The target was the MKRN2 opposite strand protein-like from Percomorphaceae, or possibly one domain of it, and the binder was a 92-residue minibinder. All structures and outcomes here are model predictions, and none came from an experiment.

Target sequence: METGDLVRFRHCGRTVYTLGSPAGLWCPACGLAVRLGLMEAPVRIRIPLRDGHRTACCFLITSRFGAAGFSEENESELHVGISNSKGVVFNYTESGIRCQQQGWEQSIVIPLVAPSNDSLSFRMLWDEQLETYSRLNTWTAARFQEQREFGSCCYGFALSFINHVMKEEGKQPISRERFTSQYILPRTEATSRYLSVYQHVCQHGHYMTGDGDGP

Starting binder: LSELERQVAIKMNTLLEDILGKLKARSKGKYLILRTKVEDLEDVQRRLEEVLKSYPIVKEKMYFYVDEDGDDTYAVIAFRFEDLGEVLKSLN

In silico complex, binder last:
């Protein structure tokens, strides 16, 4: 059992979130120790942030302020990058392309490669293409500062690379709007909700919602 | 992990070997845990209760939870080491 993950269970008609062991639960509504059977087993919900440097060939979203940056409803400090097969994160900044072996330890990980397509030869090609793409004149520090509105931001680099790889596989490119709605927002919203509950539980010992609560 | 906790874990894995096949209980902190697919949990629970007939406190005190890890879910069956006294007594 991992400390620091949320534990969710139902008791007394309430959904309860807490931290700690799923073995030592008590219900804040009734004050009794809780022993739940198979059909009502408590759920340990893993924090939806992973070490991006342990990923291969993934799209990554991190925050400048670590996990705390995801729990704020303002998303202005999010940054994106692409991991190679060895967990090195390529990302476009005001200093040009950076290849980082650290700093992405708390990231949303979006796997872009189906497990059935993940081969050594694919990974070697991914790494080669990522190196080649990162050296293009498009991604200089000067262009970052002078052409922000033409997609020269970190998201522009990452999405352009993804679309380059999709084209090499004979697939249609994906628009920024579709990638954001399909891949980014569901994960950033889920992460934000998780961390909001986590913060509340840290401050108050638990978080409880009842049946029949409306929005 | 104390030497007694290690011996209890070995004994538990011996008890479970013929029933659970590839499943192995692992120690984690104060607990000995088994992980399995959620859809297998009822069958694994039934088999555990049969194997543990000679250890009624262990059978009564074992507990269950679900791990959600992104899109993956697993069922967990857990024993506190403090509840394994009957198994500890069976060591020579």
């Amino acid at each position: 059992m991992e400390t620091g993950d949320l534990v969710r269970f139902r008791h007394c008609g309430r959904t309860v979130y807490t931290l700690g062991s799923p073995a030592g639960l008590w219900c804040p509504a009734c004050g009794l120790a809780v022993r739940l059977g198979l059909m009502e087993a408590p759920v340990r919900i893993r924090i939806p942030l992973r070490d991006g440097h342990r990923t291969a060939c993934c799209f990554l979203i991190t925050s400048r302020f670590g996990a705390a940056g995801f729990s704020e409803e303002n998303e202005s400090e999010l940054h994106v990058g692409i991991s190679n097969s060895k967990g090195v994160v390529f990302n476009y900044t005001e200093s040009g392309i950076r290849c980082q072996q650290q700093g992405w330890e708390q990231s949303i990980v979006i796997p872009l490669v189906a497990p059935s397509n993940d081969s050594l030869s694919f990974r070697m090609l991914w790494d080669e293409q990522l190196e080649t793409y990162s050296r293009l004149n498009t991604w200089t520090a000067a262009r970052f500062q002078e052409q922000r509105e033409f997609g020269s931001c970190c998201y522009g680099f990452a999405l352009s690379f993804i679309n380059h790889v999709m084209k090499e596989e004979g697939k249609q490119p994906i628009s920024r709007e579709r990638f954001t709605s399909q891949y980014i927002l569901p994960r950033t919203e889920a992460t934000s909700r998780y961390l909001s509950v986590y913060q509340h539980v840290c401050q108050h010992g638990h978080y409880m919602t009842g049946d029949g609560d409306g929005p | 992990l104390s030497e007694l906790e290690r011996q209890v874990a070995i004994k538990m894995n011996t008890l479970l070997e013929d029933i659970l096949g590839k499943l192995k209980a692992r120690s984690k902190g104060k607990y000995l845990i088994l992980r399995t697919k959620v859809e297998d949990l009822e069958d694994v629970q039934r088999r555990l209760e049969e194997v543990l007939k000679s250890y009624p406190i262990v059978k009564e005190k074992m507990y269950f939870y679900v791990d959600e890890d992104g899109d993956d879910t697993y069922a967990v069956i857990a024993f506190r080491f403090e509840d394994l006294g009957e198994v500890l007594k069976s060591l020579n």

The site centered on a target strand, V43 to I45, and the loops around it. It offered nonpolar surface at P22, A23, L38, M39, A41 and P42, along with positive charge at R8, R35, R44, R46 and R50.

In the starting design, the binder's third strand lay against the target strand, with binder V66 and E68 making backbone hydrogen bonds to it. The binder's second helix touched target L38, and its third helix reached target R35. Each step below added mutations to the baseline, meaning the best design up to that point.

Step 1 was K28N + Y63P, and predicted affinity fell sharply. Binder K28, in a loop, had formed a salt bridge with target E2, while Y63, on the third strand, had rested against target A23. The model could not place the variant with confidence. Proline lacks a backbone amide hydrogen and fits poorly in most strands, so a distorted strand was a plausible cause, though the mutations were not tested separately.

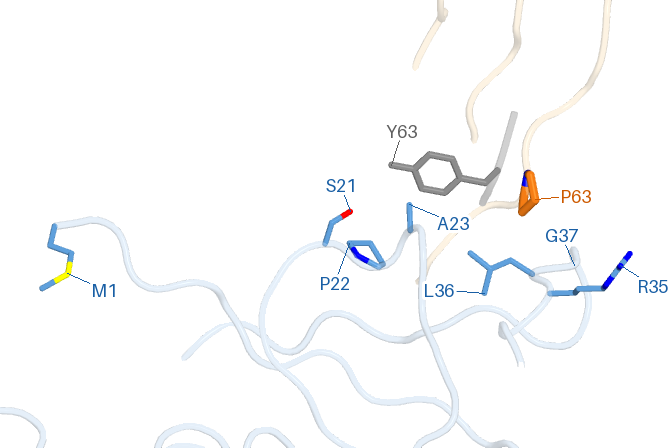
Binder Y63P near target P22, A23 and R35, with the old side chain in gray, the new one in orange and target residues in blue. In every panel, a dashed line is a polar contact in that particular model; the discussion ignores those that don't recur across predictions.

Step 2 made F64L + Y65W on the third strand, and predicted affinity rose. Binder L64, like the phenylalanine before it, only grazed the target. W65 kept the tyrosine's contacts with target P22, P42 and R44 but lost M1, and binder D67 began to press against R44. The broader tryptophan ring may have suited the flat proline surfaces, although neither mutation could be credited alone. Both entered the baseline.

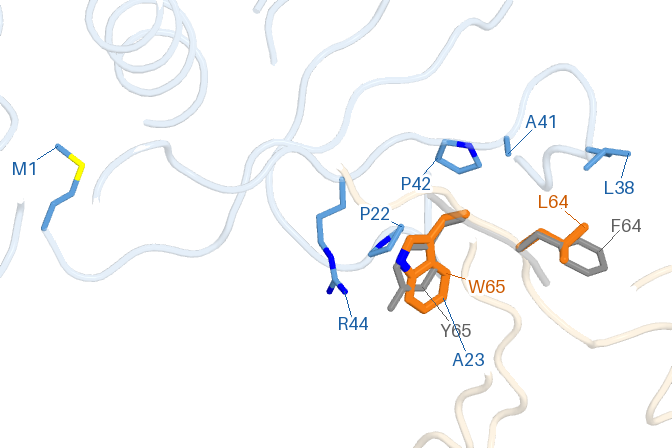
Binder F64L + Y65W with target P22, L38, A41, P42 and R44.

With M62E + D67E in step 3, predicted affinity decreased. E67 preserved the packing and salt bridge with target R44. Binder loop position 62, however, lost its backbone hydrogen bond to target R35, as did binder E60, and some packing on target A23 and L38 disappeared. That pattern suggested that glutamate unsettled the loop, despite carrying a charge opposite to the nearby arginine. The baseline stayed as it was.

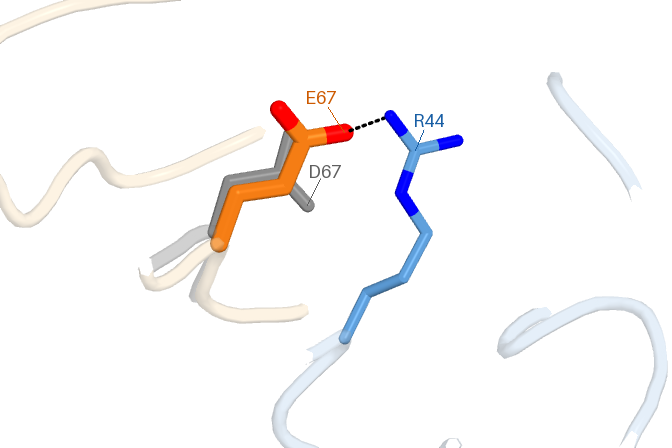
Binder D67E beside target R44.

Step 4 combined K28D + M62I + E68G, and the predicted effect was positive. Binder D28 only brushed target M1, and I62 kept the backbone hydrogen bond to target R35. G68 gave up a salt bridge with target R8 and packing on V43, but retained the backbone bonds to target R44 and R46.

Contacts also shifted along the second helix. Binder L41 and E42 left target L38, while binder Q45 hydrogen-bonded to its backbone and joined binder R46 against target M39. Elsewhere, W65 lost its contact with target R44. The new helix contacts may have outweighed the losses, but which mutation produced them was unclear. All three were carried forward.

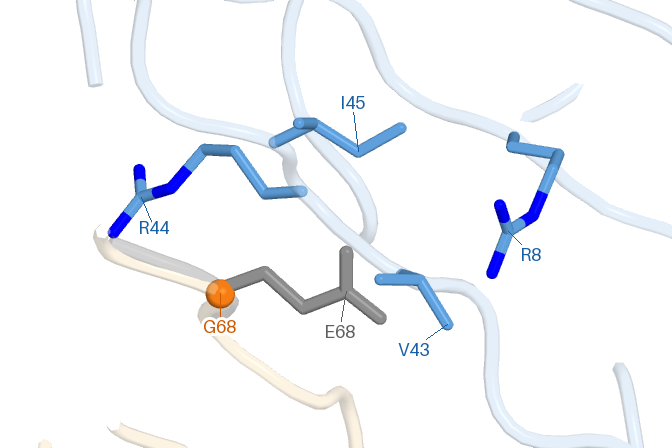
Binder E68G with target R8, V43, R44 and I45.

After Q45I + E60Y in step 5, the design was far less likely to bind, by the model. No reliable arrangement of the complex emerged, and the pair was dropped. Isoleucine has no polar side-chain group to reproduce the hydrogen bond from Q45 to the backbone of target L38. On the third helix, tyrosine put a bulky ring in place of an acid near target R35. Either change could have contributed.

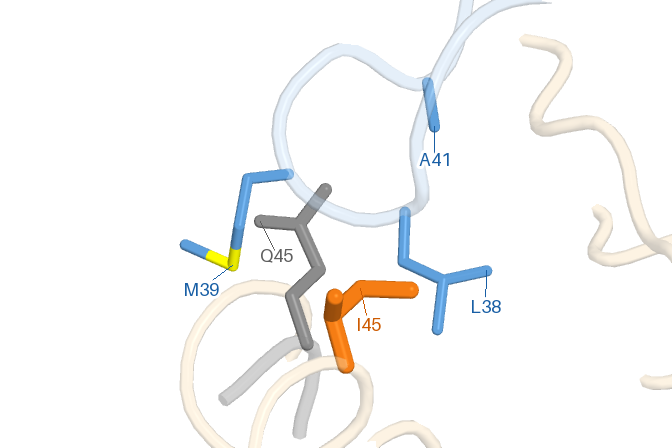
Binder Q45I near target L38, M39 and A41.

Step 6 tried Y31Q + E49D + V66M, and predicted affinity fell. On the binder's second strand, Q31 made only faint contact with target A23, where the tyrosine had packed. D49 on the second helix still met target L38, and M66 kept both the strand pairing and the contact with target V43. Binder Y63 gained a hydrogen bond to target R35, while D69 stopped packing against target R46. Thinner packing may have explained the decline, and none of the three was kept.

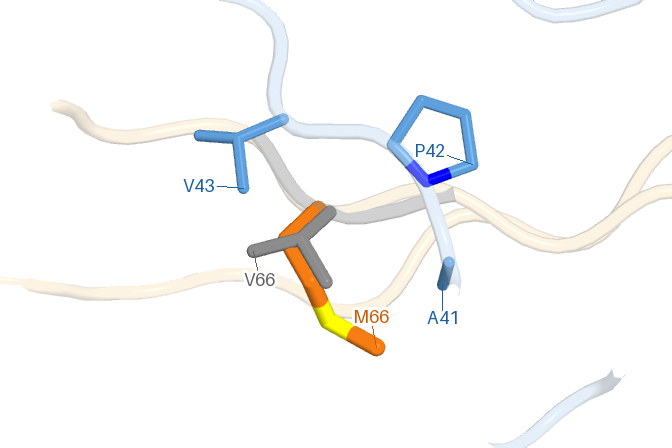
Binder V66M alongside target A41, P42 and V43.

Step 7, E49D + K61R + L64R, brought a large decrease in predicted affinity. Binder E49 had leaned on target L38, K61 had made a backbone hydrogen bond to target R35, and L64 had settled against target L38 and A41. The variant had no dependable placement and was discarded. The first two swaps preserved charge, so putting arginine against a nonpolar patch was the likeliest problem, although E49D had also been part of the previous decline.

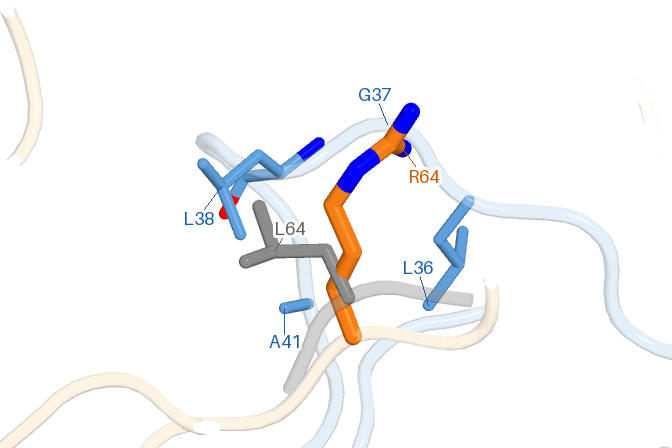
Binder L64R with target L36, G37, L38 and A41.

In step 8, L64F + G68E restored two starting residues, and predicted affinity increased. F64 covered target L38 and A41 as leucine had, but with a larger surface. E68 kept the backbone bonds to target R44 and R46 and regained packing on V43. Glutamate also favors a strand more than glycine does and complements an arginine-rich neighborhood. Either mutation or both may have helped, and the pair joined the baseline.

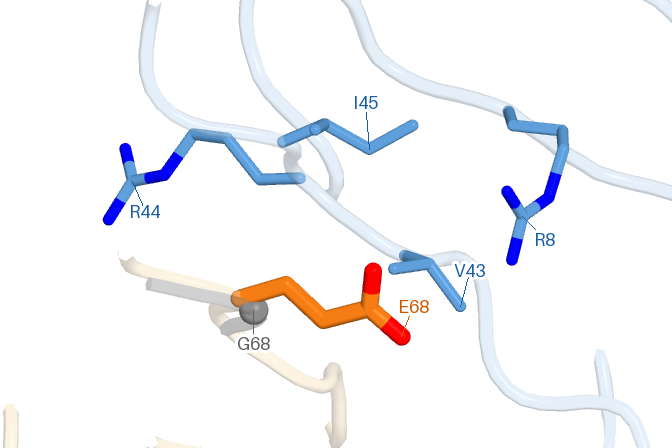
Binder G68E next to target R8, V43, R44 and I45.

Step 9 introduced K59S + W65Q, with a strongly negative predicted effect. Binder K59, on the third helix, had scarcely reached target R35, whereas W65 had lain against target P22, P42 and R44. The model found no convincing way to dock the variant. Loss of the aromatic ring seemed the likelier cause, since a flexible, polar glutamine offers prolines little to stack on. The baseline was retained.

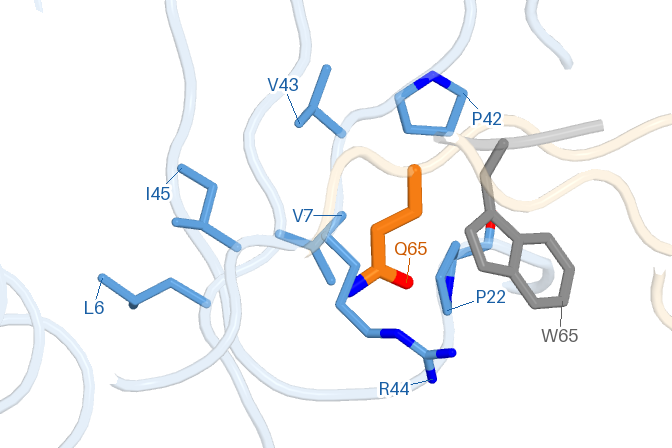
Binder W65Q among target P22, P42, V43 and R44.

For I62Y + D67Y + D69Y in step 10, predicted affinity fell steeply. On the third strand, binder D67 had formed a salt bridge with target R44, and D69 had done the same with target R46 and R50. The tyrosines removed those negative charges and added bulk, as well as enlarging loop position 62. Lost attraction and crowding were both possible, but the modelled complex was too uncertain to tell them apart. The variant was set aside.

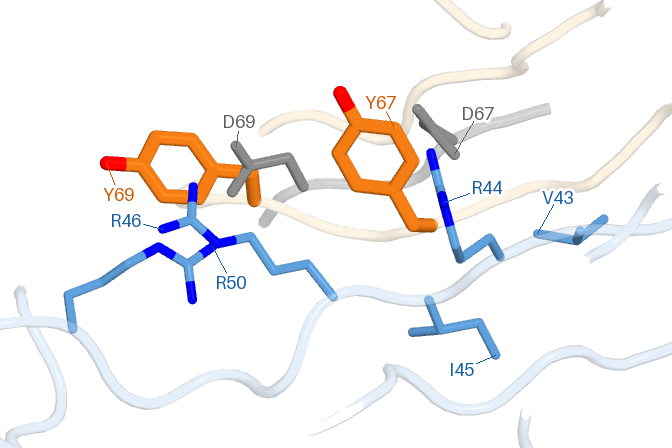
Binder D67Y + D69Y with target R44, R46 and R50.

Step 11 tested I62M + V66I + D67E, and predicted affinity was essentially unchanged. M62 held the backbone bond to target R35, and E67 held the salt bridge with target R44. I66 kept the strand pairing and touched target A41 as well as V43, while binder Y63 lost its packing on R35. These conservative swaps were not adopted, but the tolerance of E67 here pointed further toward M62E as the trouble in step 3.

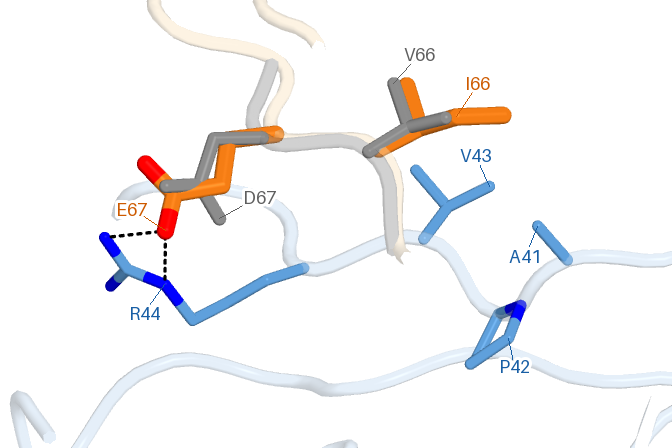
Binder V66I + D67E along target A41, P42, V43 and R44.

The predicted effect of step 12, Y31L + E60D + G70D, was neutral. L31 sat against target A23 as tyrosine had, and D60 maintained the backbone bond to target R35. In a binder loop, D70 added a salt bridge with target R50, and binder R80 gained a hydrogen bond to the backbone of A23. Perhaps these polar contacts barely repaid the cost of displacing water. The baseline did not change.

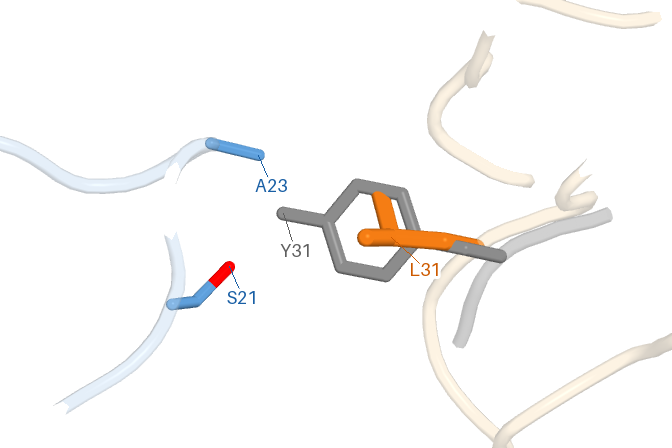
Binder Y31L beside target S21 and A23.

Step 13 paired R46K + V66I, and predicted affinity held roughly steady. Binder K46, on the second helix, packed against target M39, which the arginine had only skimmed in this baseline. I66 again reached target A41 while preserving the strand pairing. The extra contact brought no clear benefit, suggesting that valine already filled position 66 adequately, and neither mutation was kept.

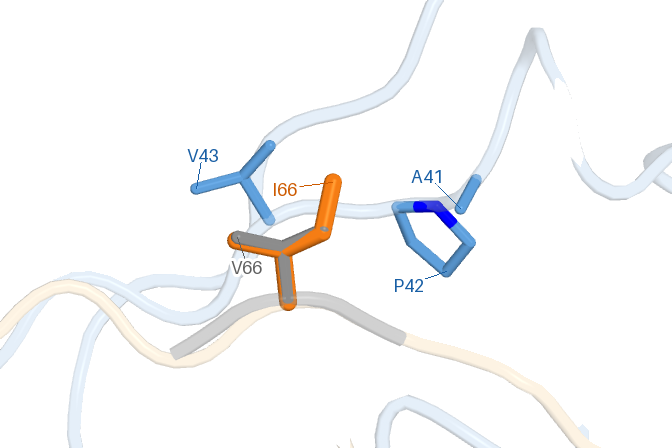
Binder V66I with target A41, P42 and V43.

With Q45K + K61G in step 14, the design was about as likely to bind as the baseline, by the model. K45 lost the hydrogen bond to the backbone of target L38 but still lay against M39, and binder position 61 remained at the fringe of target R35. That hydrogen bond therefore looked dispensable, and its loss alone was unlikely to explain step 5. The baseline stood.

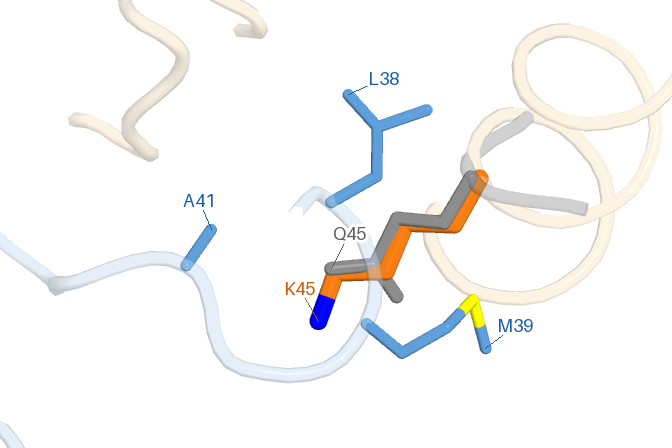
Binder Q45K near target L38, M39 and A41.

Step 15, E49Q + D67M, left predicted affinity about level. Q49 still rested on target L38. M67 gave up the salt bridge with target R44 but packed along target R44 and R46, and binder E68 picked up a salt bridge with target R8. Arginine has a hydrocarbon stem as well as a charged tip, so nonpolar contact may have helped offset the lost charge. The pair was not carried forward.

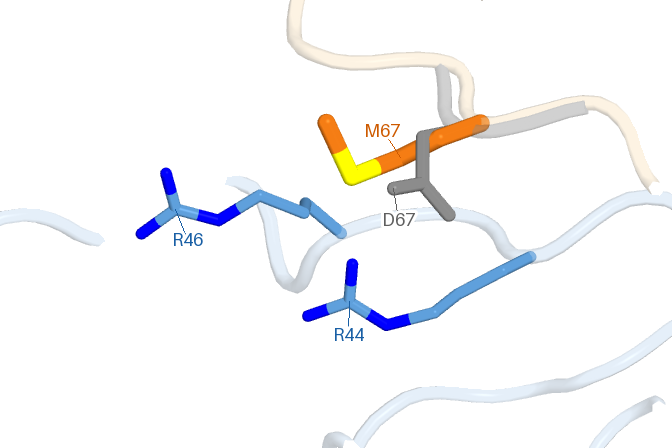
Binder D67M with target R44 and R46.

Step 16 made Y63S + F64V, and predicted affinity barely moved. S63 kept contact with target A23 but not R35, and V64 kept target L38 but not A41. Meanwhile, binder K59 gained a backbone hydrogen bond to R35. Neither strand position appeared to require an aromatic ring, though the smaller residues did not displace the baseline.

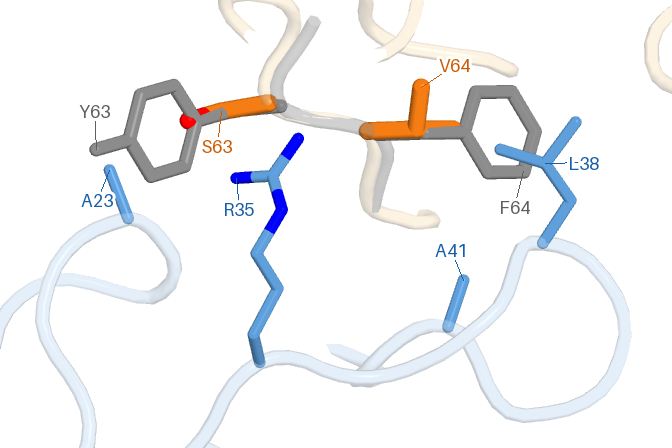
Binder Y63S + F64V facing target A23, R35, L38 and A41.

The best design overall came from step 8. It differed from the start by K28D + M62I + Y65W, with far higher predicted affinity and a confidently modelled interface.

Final binder: LSELERQVAIKMNTLLEDILGKLKARSDGKYLILRTKVEDLEDVQRRLEEVLKSYPIVKEKIYFWVDEDGDDTYAVIAFRFEDLGEVLKSLN

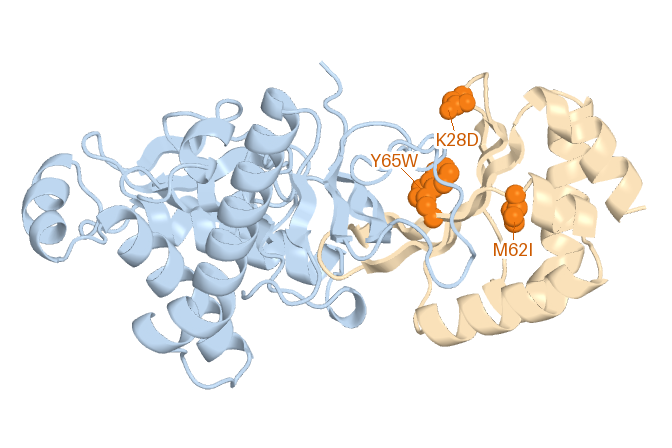
The whole final complex, with the target in pale blue, the binder in pale orange and side chains that differ from the start as orange spheres.

For this target, the predictions favored a binder strand spanning positions 63 to 69, paired through the backbone at 66 and 68 with target P42, R44 and R46. They favored a nonpolar residue at 64 against target L38, a large aromatic at 65 against target P22 and P42, and valine or isoleucine at 66 against target V43. The best design presented acids at 67 to 69 to the target's arginines, although 67 also accepted methionine. Support came from isoleucine or methionine at binder 62, tyrosine or leucine at 31, and long polar side chains at 45 and 49 lying against target M39 and L38.

The changes to avoid were inferred from mutations made in combination. The predictions disfavored variants with proline in the pairing strand, charge at binder 62 or 64, no ring at 65, Q45I together with E60Y, or tyrosines at 62, 67 and 69 together. Extra contacts at the edges did little for predicted affinity once the paired strand and its packing were in place.